The target was a DUF1653 domain-containing protein.

Target sequence: MREIKIGGKYKHYKGNLYEVIMVARDSDNPKRELVVYRGLYDSPEFGKNPVWVRSKEDFLAKVTEDGKTFFKFEEVMRKTE

Starting antibody Fv, with heavy (HC) and light (LC) chains each numbered sequentially: VH: EVQLVESGGGLIQPGGSLRLSCAASGFTFSSYTMSWVRQAPGKGLEWVSVINSGGSTYYADSVKGRFTISRDNSKNTLYLQMSSLRAEDTAVYYCARLLGLGLEYWGQGTMVTVSS VL: DIQMTQSPFTLSASVGDRVTITCRASQSINKFLNWYQQKPGKAPKLLIYAATNLDSGVPSRFSGSESGTDFTLTISSLQPEDFATYYCQQDLDNWLTFGQGTKVEIK

This is the structural model for those sequences.
Amino acid sequence: MREIKIGGKYKHYKGNLYEVIMVARDSDNPKRELVVYRGLYDSPEFGKNPVWVRSKEDFLAKVTEDGKTFFKFEEVMRKTE
Amino acid sequence: EVQLVESGGGLIQPGGSLRLSCAASGFTFSSYTMSWVRQAPGKGLEWVSVINSGGSTYYADSVKGRFTISRDNSKNTLYLQMSSLRAEDTAVYYCARLLGLGLEYWGQGTMVTVSS
Amino acid sequence: DIQMTQSPFTLSASVGDRVTITCRASQSINKFLNWYQQKPGKAPKLLIYAATNLDSGVPSRFSGSESGTDFTLTISSLQPEDFATYYCQQDLDNWLTFGQGTKVEIK
């Protein structure tokens, strides 16, 4: 299972960029981890840099679209010059 | 099934303005990042601009401050508002959809000619 | 500011040859590198995404590889229909920069 990097940037397979803020636990089910992350974009509906949550399992999952399979989120890594 | 159709190209004088449109169908337009890419006659591909599903915009340095990308999700349409046009903006302009890690679907292109 | 330097600009080869086209990124772009084929008068066609994955319907004679900031498109046995111009393109931060293109001429 891939490691989630706090403060890491991720690209969603449909093209949006996100930054992970933290990983939290569901207080009603503490084995369930939740990824809290923000969009690196402005949304007409949800404002600047909207904050989202989803399960760690779902964040790390694959999706299939148009017969092709992708990670839902791919880590963006940049080498410092 | 996925279709992208550009329109609005034509002949325009330097300093003029023109708006390109790209009609999208066969997919949930509002969910995808969309891009404009141009190609001058006999030259290579040049990325122009991109707009994310959330509406954030990015531009190549060659067009920044002169071109504005926008989208109308209720009409499934991508736009490129071009102003202060120059001869070097003469190109075929393509609309493309990003999926995963690539521009998989491209329109047929619309020709913009900037000439006095 | 990510720049993609593609080489060679023009390549002449015979049917059956192994053809190699190189693209260098000015900084690390991870696997966010795509390859496109374009024939005269047509829109580009995606060949390879994420450095190494063939798009649907692309012949297996095409392959991609990466080493650091160097990326390679290889055609293992050139066919007449492979006469075209090839472009690399990065999409790391929604900055979709293309290389200059490589025109592959048969013979």
């Amino acid at each position: 299972m891939r490691e989630i990097k706090i403060g890491g940037k991720y690209k969603h397979y449909k093209g949006n960029l996100y930054e992970v803020i933290m990983v939290a636990r569901d207080s009603d089910n503490p084995k369930r981890e939740l990824v809290v992350y923000r969009g690196l974009y402005d949304s007409p509906e949800f404002g600047k840099n909207p904050v989202w949550v989803r399960s760690k399992e779902d964040f790390l999952a694959k999706v299939t679209e148009d017969g092709k399979t992708f990670f839902k989120f791919e880590e963006v890594m940049r080498k410092t010059e | 099934e996925v279709q992208l159709v550009e329109s609005g190209g034509g002949l325009i004088q330097p300093g003029g303005s023109l708006r390109l449109s790209c009609a999208a169908s066969g997919f949930t337009f509002s969910s995808y990042t969309m891009s404009w890419v141009r190609q001058a006659p006999g030259k290579g591909l040049e990325w122009v601009s991109v707009i994310n599903s959330g509406g954030s915009t990015y531009y190549a340095d060659s067009v920044k401050g002169r071109f504005t990308i926008s989208r109308d999700n209720s009409k499934n349409t991508l736009y490129l508002q071009m102003s202060s046009l120059r001869a070097e903006d003469t190109a075929v302009y393509y609309c493309a959809r990003l999926l995963g890690l690539g521009l998989e679907y491209w329109g047929q292109g619309t020709m913009v000619t900037v000439s006095s | 500011d990510i720049q993609m330097t593609q080489s060679p600009f023009t390549l002449s080869a015979s049917v059956g040859d192994r053809v190699t086209i190189t693209c260098r990124a000015s900084q690390s772009i991870n696997k966010f590198l795509n390859w496109y084929q374009q024939k005269p008068g047509k829109a580009p066609k995606l060949l390879i995404y994420a450095a190494t994955n063939l798009d649907s319907g692309v012949p297996s004679r095409f392959s991609g590889s990466e080493s650091g900031t160097d990326f390679t498109l290889t055609i293992s046995s050139l066919q007449p229909e492979d006469f075209a111009t090839y472009y690399c393109q990065q999409d790391l931060d929604n900055w979709l920069t293309f290389g200059q293109g490589t025109k592959v001429e048969i013979k």

All structures and binding effects here were computed, and would need testing at the bench.

## Round 1

HC p.Gly54Glu/HC p.Glu104His was predicted to bind more tightly than the starting design. In CDR-H2, Gly54 had only grazed the target, whereas glutamate packed against target Tyr41 and Ser43 and hydrogen-bonded to Ser43. In CDR-H3, histidine traded a salt bridge to target Lys68 for a hydrogen bond, reached target Phe70 and removed a negative charge beside target Asp66. Either replacement could have helped, and both were carried forward.

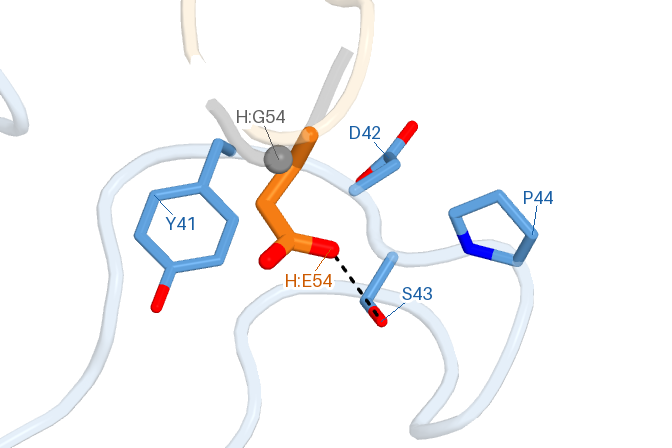
HC p.Gly54Glu (old residue gray, new orange) with target Tyr41, Asp42, Ser43 and Pro44 (blue). Only one of the repeated predictions is pictured each time, with dashes for its possible hydrogen bonds; only those that persist from model to model count as bonds in the text.

## Round 2

LC p.Asn53Ser left predicted binding essentially unchanged from the best design so far. Neither side chain at this CDR-L2 position touched the target consistently, which probably explained the indifference. Asn53 stayed.

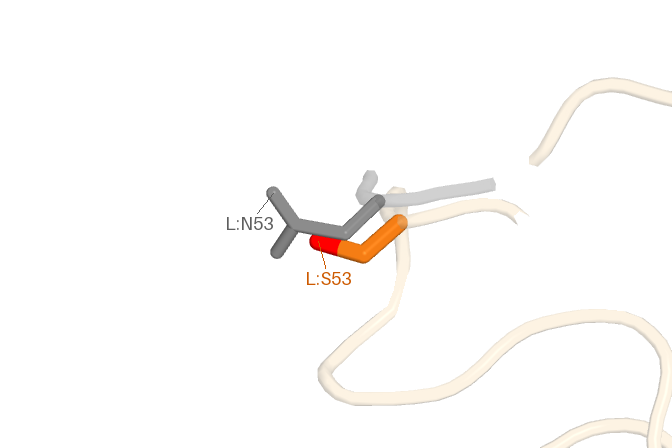
LC p.Asn53Ser, with no target residue near enough to draw.

## Round 3

HC p.Gly100Ile/HC p.Leu101Tyr was expected to leave affinity about the same. In CDR-H3, isoleucine kept glycine's backbone hydrogen bond with target Tyr13 and added packing on target Lys11, Tyr13, Phe70 and Glu74. Tyr101 packed on Phe70 and hydrogen-bonded to Glu74, both of which leucine had only brushed. However, HC His104 and Tyr105 lost their hydrogen bonds, possibly cancelling the gains. Neither replacement was kept.

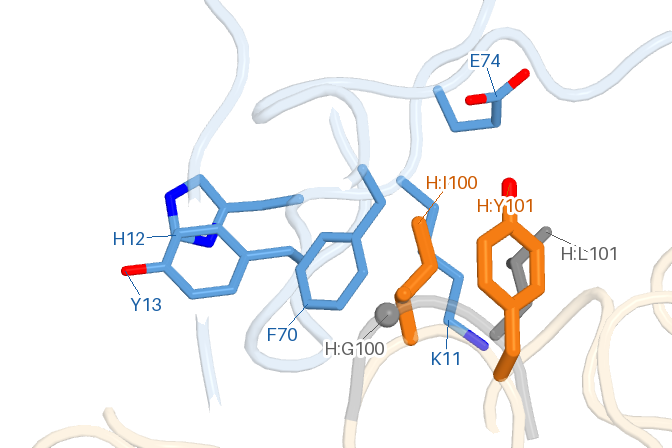
HC p.Gly100Ile/HC p.Leu101Tyr with target Lys11, Tyr13, Phe70 and Glu74.

## Round 4

HC p.Leu99Arg was predicted to weaken binding. This CDR-H3 leucine had nestled against target Tyr13, Glu65 and Phe70. Arginine hardly touched them and formed no salt bridge with the nearby acids, suggesting that nonpolar fit mattered more here than complementary charge. Leu99 was retained.

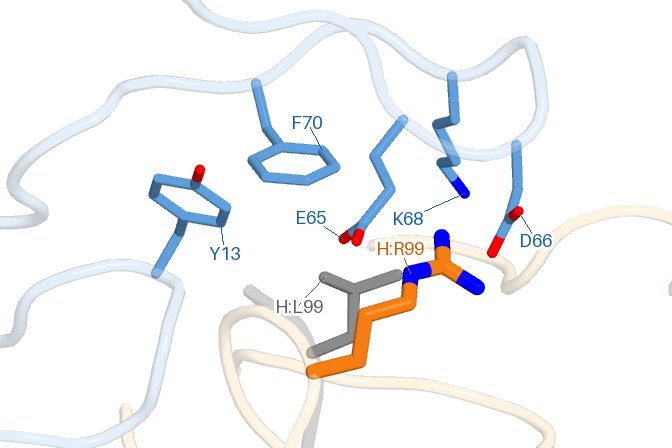
HC p.Leu99Arg with target Tyr13, Glu65, Asp66 and Phe70.

## Round 5

With HC p.Ser53His/HC p.Glu54Gln, the antibody was predicted to bind more weakly. Histidine, like serine, hydrogen-bonded to target Asn16. Glutamine still packed on target Tyr41 and reached Phe46 and Trp52, but lost glutamate's hydrogen bond to target Ser43. That loss was a plausible cause, although the two CDR-H2 replacements were not separated. Both were discarded.

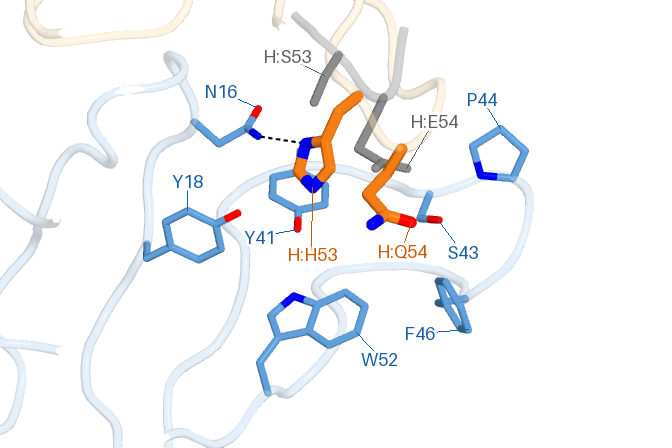
HC p.Ser53His/HC p.Glu54Gln with target Asn16, Tyr41, Ser43, Phe46 and Trp52.

## Round 6

HC p.Thr33Tyr was expected to reduce affinity. Thr33, in CDR-H1, had shared a backbone hydrogen bond with target Lys14 and packed on Gly15. Tyrosine hydrogen-bonded to target Gly15 and Asn16 but lost the Lys14 link, perhaps because its ring disturbed the close approach of the backbones. Threonine stayed.

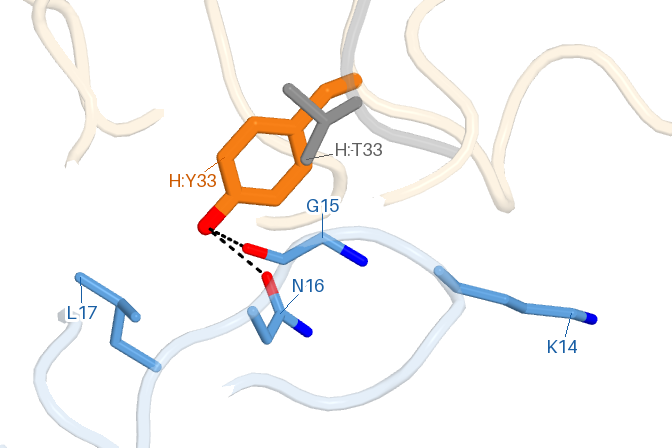
HC p.Thr33Tyr with target Lys14, Gly15 and Asn16.

## Round 7

Weaker binding was predicted for HC p.Leu99Val. Valine still packed on target Glu65 and Phe70 but, being one carbon shorter, no longer on Tyr13. Nonpolar character alone was apparently insufficient at this position, and leucine was kept.

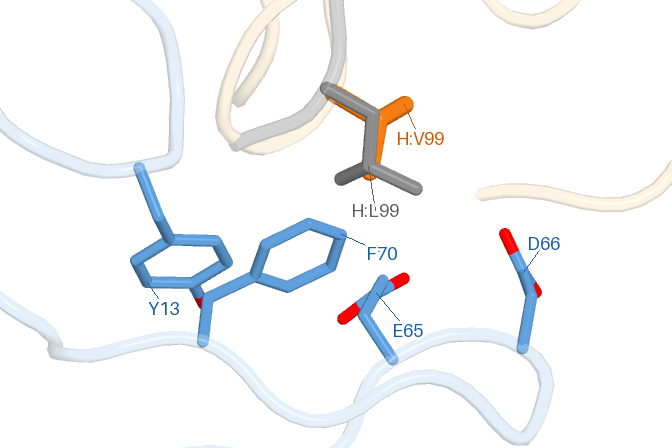
HC p.Leu99Val with target Tyr13, Glu65 and Phe70.

## Round 8

HC p.Gly100Arg/LC p.Asp55Phe was predicted to bind much more weakly. Gly100 had made a backbone hydrogen bond with target Tyr13, and Asp55, in CDR-L2, a salt bridge with target Lys68 that phenylalanine could not form. The complex could not be modelled reliably, so no new contacts could be read and neither replacement could be singled out. Both were dropped.

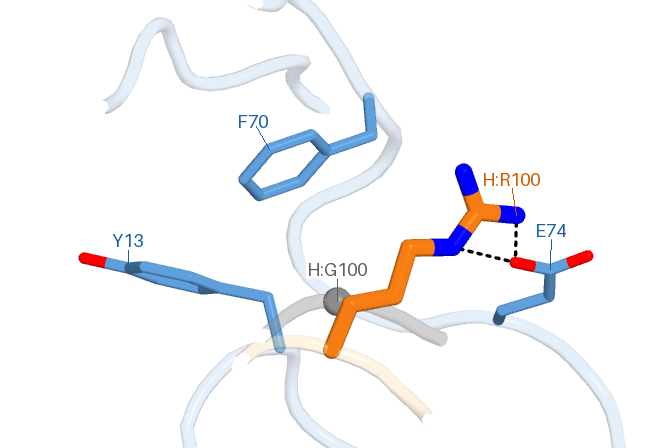
HC p.Gly100Arg with target Tyr13, Phe70 and Glu74.

## Round 9

LC p.Ser28Ile/LC p.Tyr49Arg was expected to reduce affinity. In CDR-L1, isoleucine packed on target Lys79, which serine had only skimmed. Framework position 49 packed on target Phe70 both before and after, so the contacts did not explain the decline, though arginine may have suited that ring less than tyrosine did. Neither was adopted.

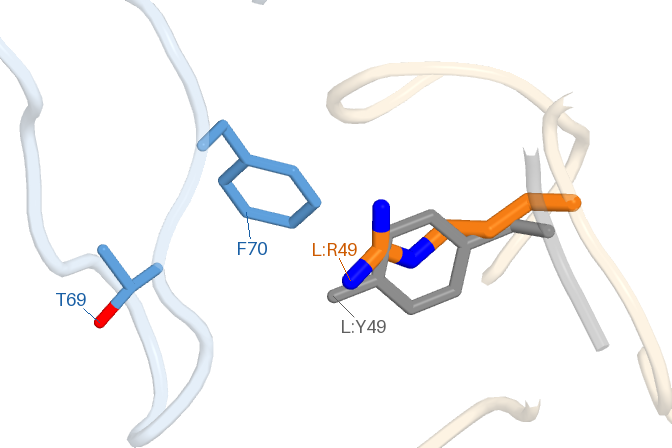
LC p.Tyr49Arg with target Thr69 and Phe70.

## Round 10

LC p.Lys31Phe was predicted to weaken binding. The CDR-L1 lysine had both packed against target Glu74 and formed a salt bridge with it. Phenylalanine preserved only the packing, which pointed to the charge pair as the useful part. Lys31 remained.

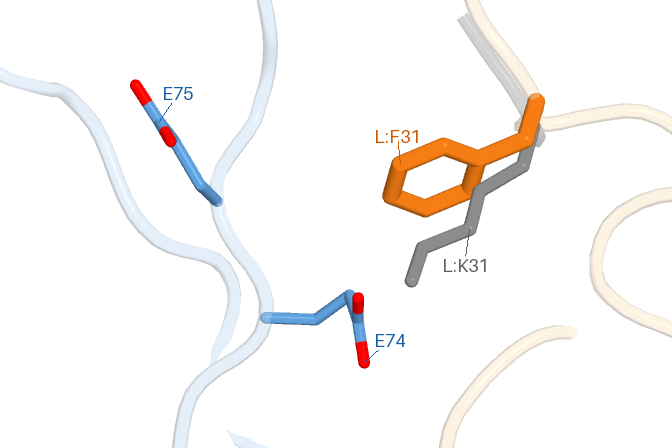
LC p.Lys31Phe with target Glu74 and Glu75.

## Round 11

HC p.Ser56Lys was expected to enhance affinity greatly. Serine, in CDR-H2, had scarcely reached target Tyr41 and Asp42, whereas lysine's long side chain packed on Tyr41. Elsewhere, HC Tyr32, Thr33 and Asn52 gained contacts with target Glu65, Lys14 and Asn16, respectively, suggesting a better-seated heavy chain. Nearby Asp42 may have favored the positive charge, though no salt bridge appeared. This became the best design so far, with the round 1 replacements still in place.

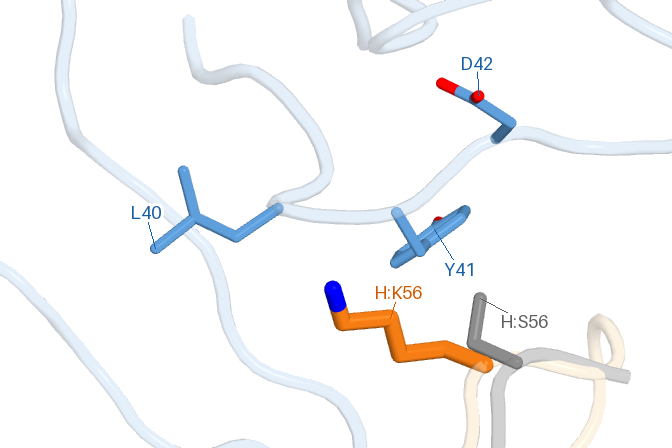
HC p.Ser56Lys with target Leu40, Tyr41 and Asp42.

## Round 12

HC p.Gly100Arg, this time alone, was predicted to bind far more weakly than the best design so far. Again no reliable arrangement emerged, so the fate of the backbone bond to target Tyr13 was unknown. Isoleucine had been accommodated in round 3, so arginine's length or its charge near target Lys11 seemed a likelier problem than simply having a side chain. Glycine stayed.

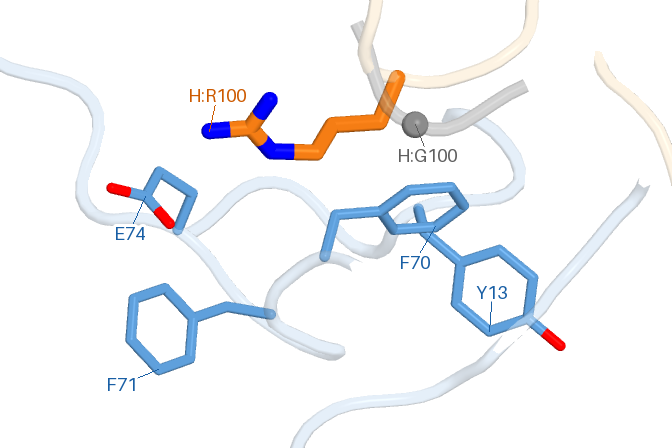
HC p.Gly100Arg with target Tyr13, Phe70, Phe71 and Glu74.

## Round 13

A large drop in affinity was expected for HC p.Thr33Lys/LC p.Ser28Leu. Lys33 kept the backbone pairing with target Lys14 but lost threonine's additional hydrogen bond there, and it brought a positive charge close to target Lys11. LC Asp93 also lost its salt bridge to target Lys9. Position 28 only grazed target Met77 either way, making Lys33 the likelier, though unproven, cause. Both were set aside.

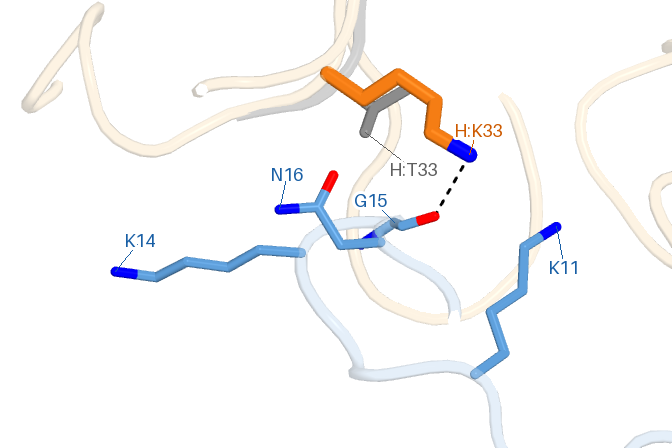
HC p.Thr33Lys with target Lys11, Lys14 and Gly15.

## Round 14

HC p.Asn52Ser/LC p.Asn30Gly was predicted to weaken binding sharply. In CDR-H2, serine gave up asparagine's packing on target Asn16, and neighboring HC Ser53 lost its backbone bond to that residue. In CDR-L1, glycine lost a hydrogen bond to the backbone of target Glu75 and packing on Met77. Shortening either side chain could have loosened the interface, and both asparagines were retained.

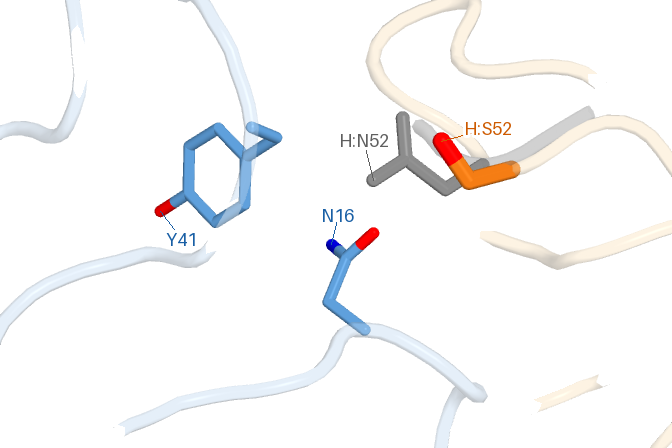
HC p.Asn52Ser with target Asn16 and Tyr41.

## Round 15

For HC p.Ser53Asp/LC p.Ser28Pro, much weaker binding was predicted. HC Ser53 had hydrogen-bonded to target Asn16 through both backbone and side chain, while LC Ser28 had been peripheral. No dependable model of the complex resulted. Aspartate might have upset the Asn16 bonds, or proline the shape of CDR-L1, but neither idea could be checked. Both serines stayed.

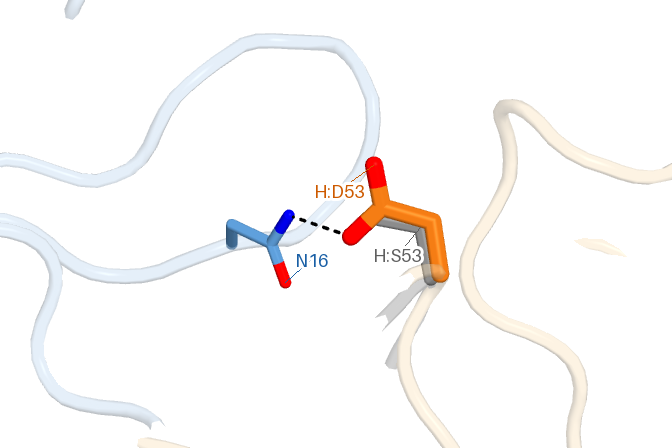
HC p.Ser53Asp with target Asn16.

## Round 16

HC p.Leu99Ile/LC p.Asp91Tyr was expected to reduce affinity. Isoleucine held on to target Phe70 but lost Tyr13 and Glu65, making it another substitute for leucine that missed Tyr13. In CDR-L3, tyrosine packed on and hydrogen-bonded to target Lys11, replacing a bond from the Asp91 backbone and removing a negative charge nearby. HC Lys56 also lost its packing on target Tyr41. The replacements' shares were unresolved, and neither was kept.

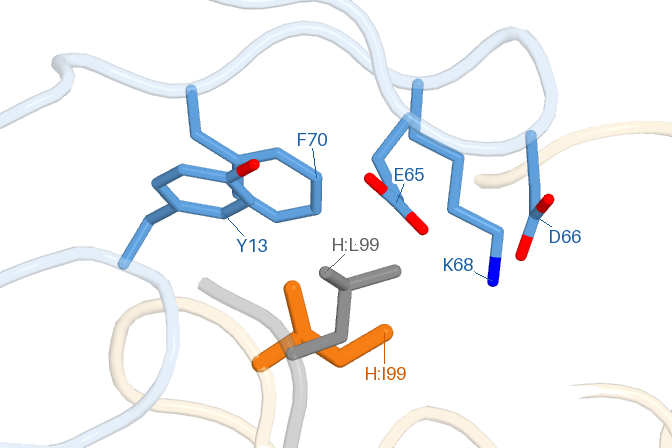
HC p.Leu99Ile with target Tyr13, Glu65 and Phe70.

## Round 17

HC p.Gly100Trp/LC p.Tyr49Ile was predicted to bind more weakly. Tryptophan preserved the backbone bond with target Tyr13 and packed on Phe70, but LC Ile49 and HC His104 both lost contact with Phe70. His104 also lost its hydrogen bond to target Lys68. Crowding by tryptophan, removal of the tyrosine ring, or both could have been responsible. The pair was rejected.

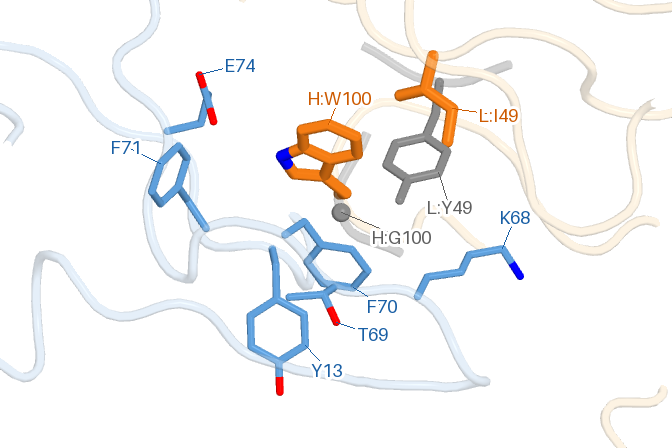
HC p.Gly100Trp/LC p.Tyr49Ile with target Tyr13, Lys68, Phe70 and Glu74.

## Final design and target preferences

The best design overall came from round 11 and carried HC p.Gly54Glu/HC p.Ser56Lys/HC p.Glu104His. It was predicted to bind far more tightly than the starting design, with moderate confidence in the modelled interface.

Final sequence: VH: EVQLVESGGGLIQPGGSLRLSCAASGFTFSSYTMSWVRQAPGKGLEWVSVINSEGKTYYADSVKGRFTISRDNSKNTLYLQMSSLRAEDTAVYYCARLLGLGLHYWGQGTMVTVSS VL: DIQMTQSPFTLSASVGDRVTITCRASQSINKFLNWYQQKPGKAPKLLIYAATNLDSGVPSRFSGSESGTDFTLTISSLQPEDFATYYCQQDLDNWLTFGQGTKVEIK

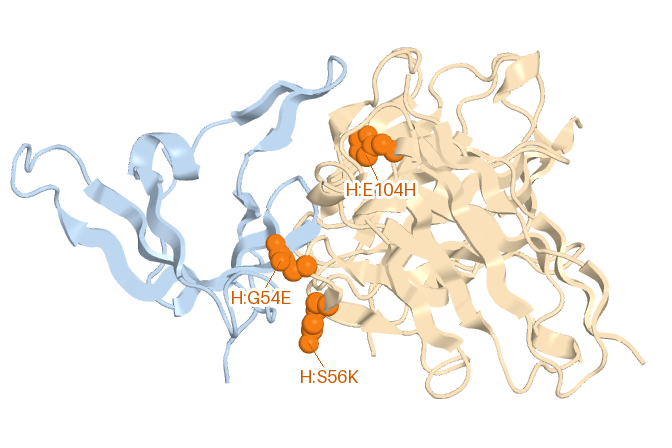
The final complex, with the target pale blue, the binder pale orange and the replaced side chains as orange spheres.

The predictions favored long side chains reaching target Tyr41 from CDR-H2: lysine at HC 56, the clearest single gain, and glutamate at HC 54, which also bonded to target Ser43. Along target Tyr13 to Asn16, they favored compact residues that maintained hydrogen bonds and close packing, namely HC Thr33, Asn52, Ser53 and Gly100.

Around target Phe70, the preferred arrangement had leucine at HC 99 reaching across to target Tyr13, with rings at HC 104 and LC 49. Complementary charges completed the interface: LC Lys31 with target Glu74, LC Asp55 with Lys68, LC Asp93 with Lys9, and HC Arg97 with Glu65 and Asp66. Of these, only Lys31 was tested alone.

The predictions argued against arginine at HC 99 or 100, valine at HC 99, tyrosine or possibly lysine at HC 33, and giving up the charge at LC 31. Extra contacts brought no predicted benefit when established ones were lost in exchange.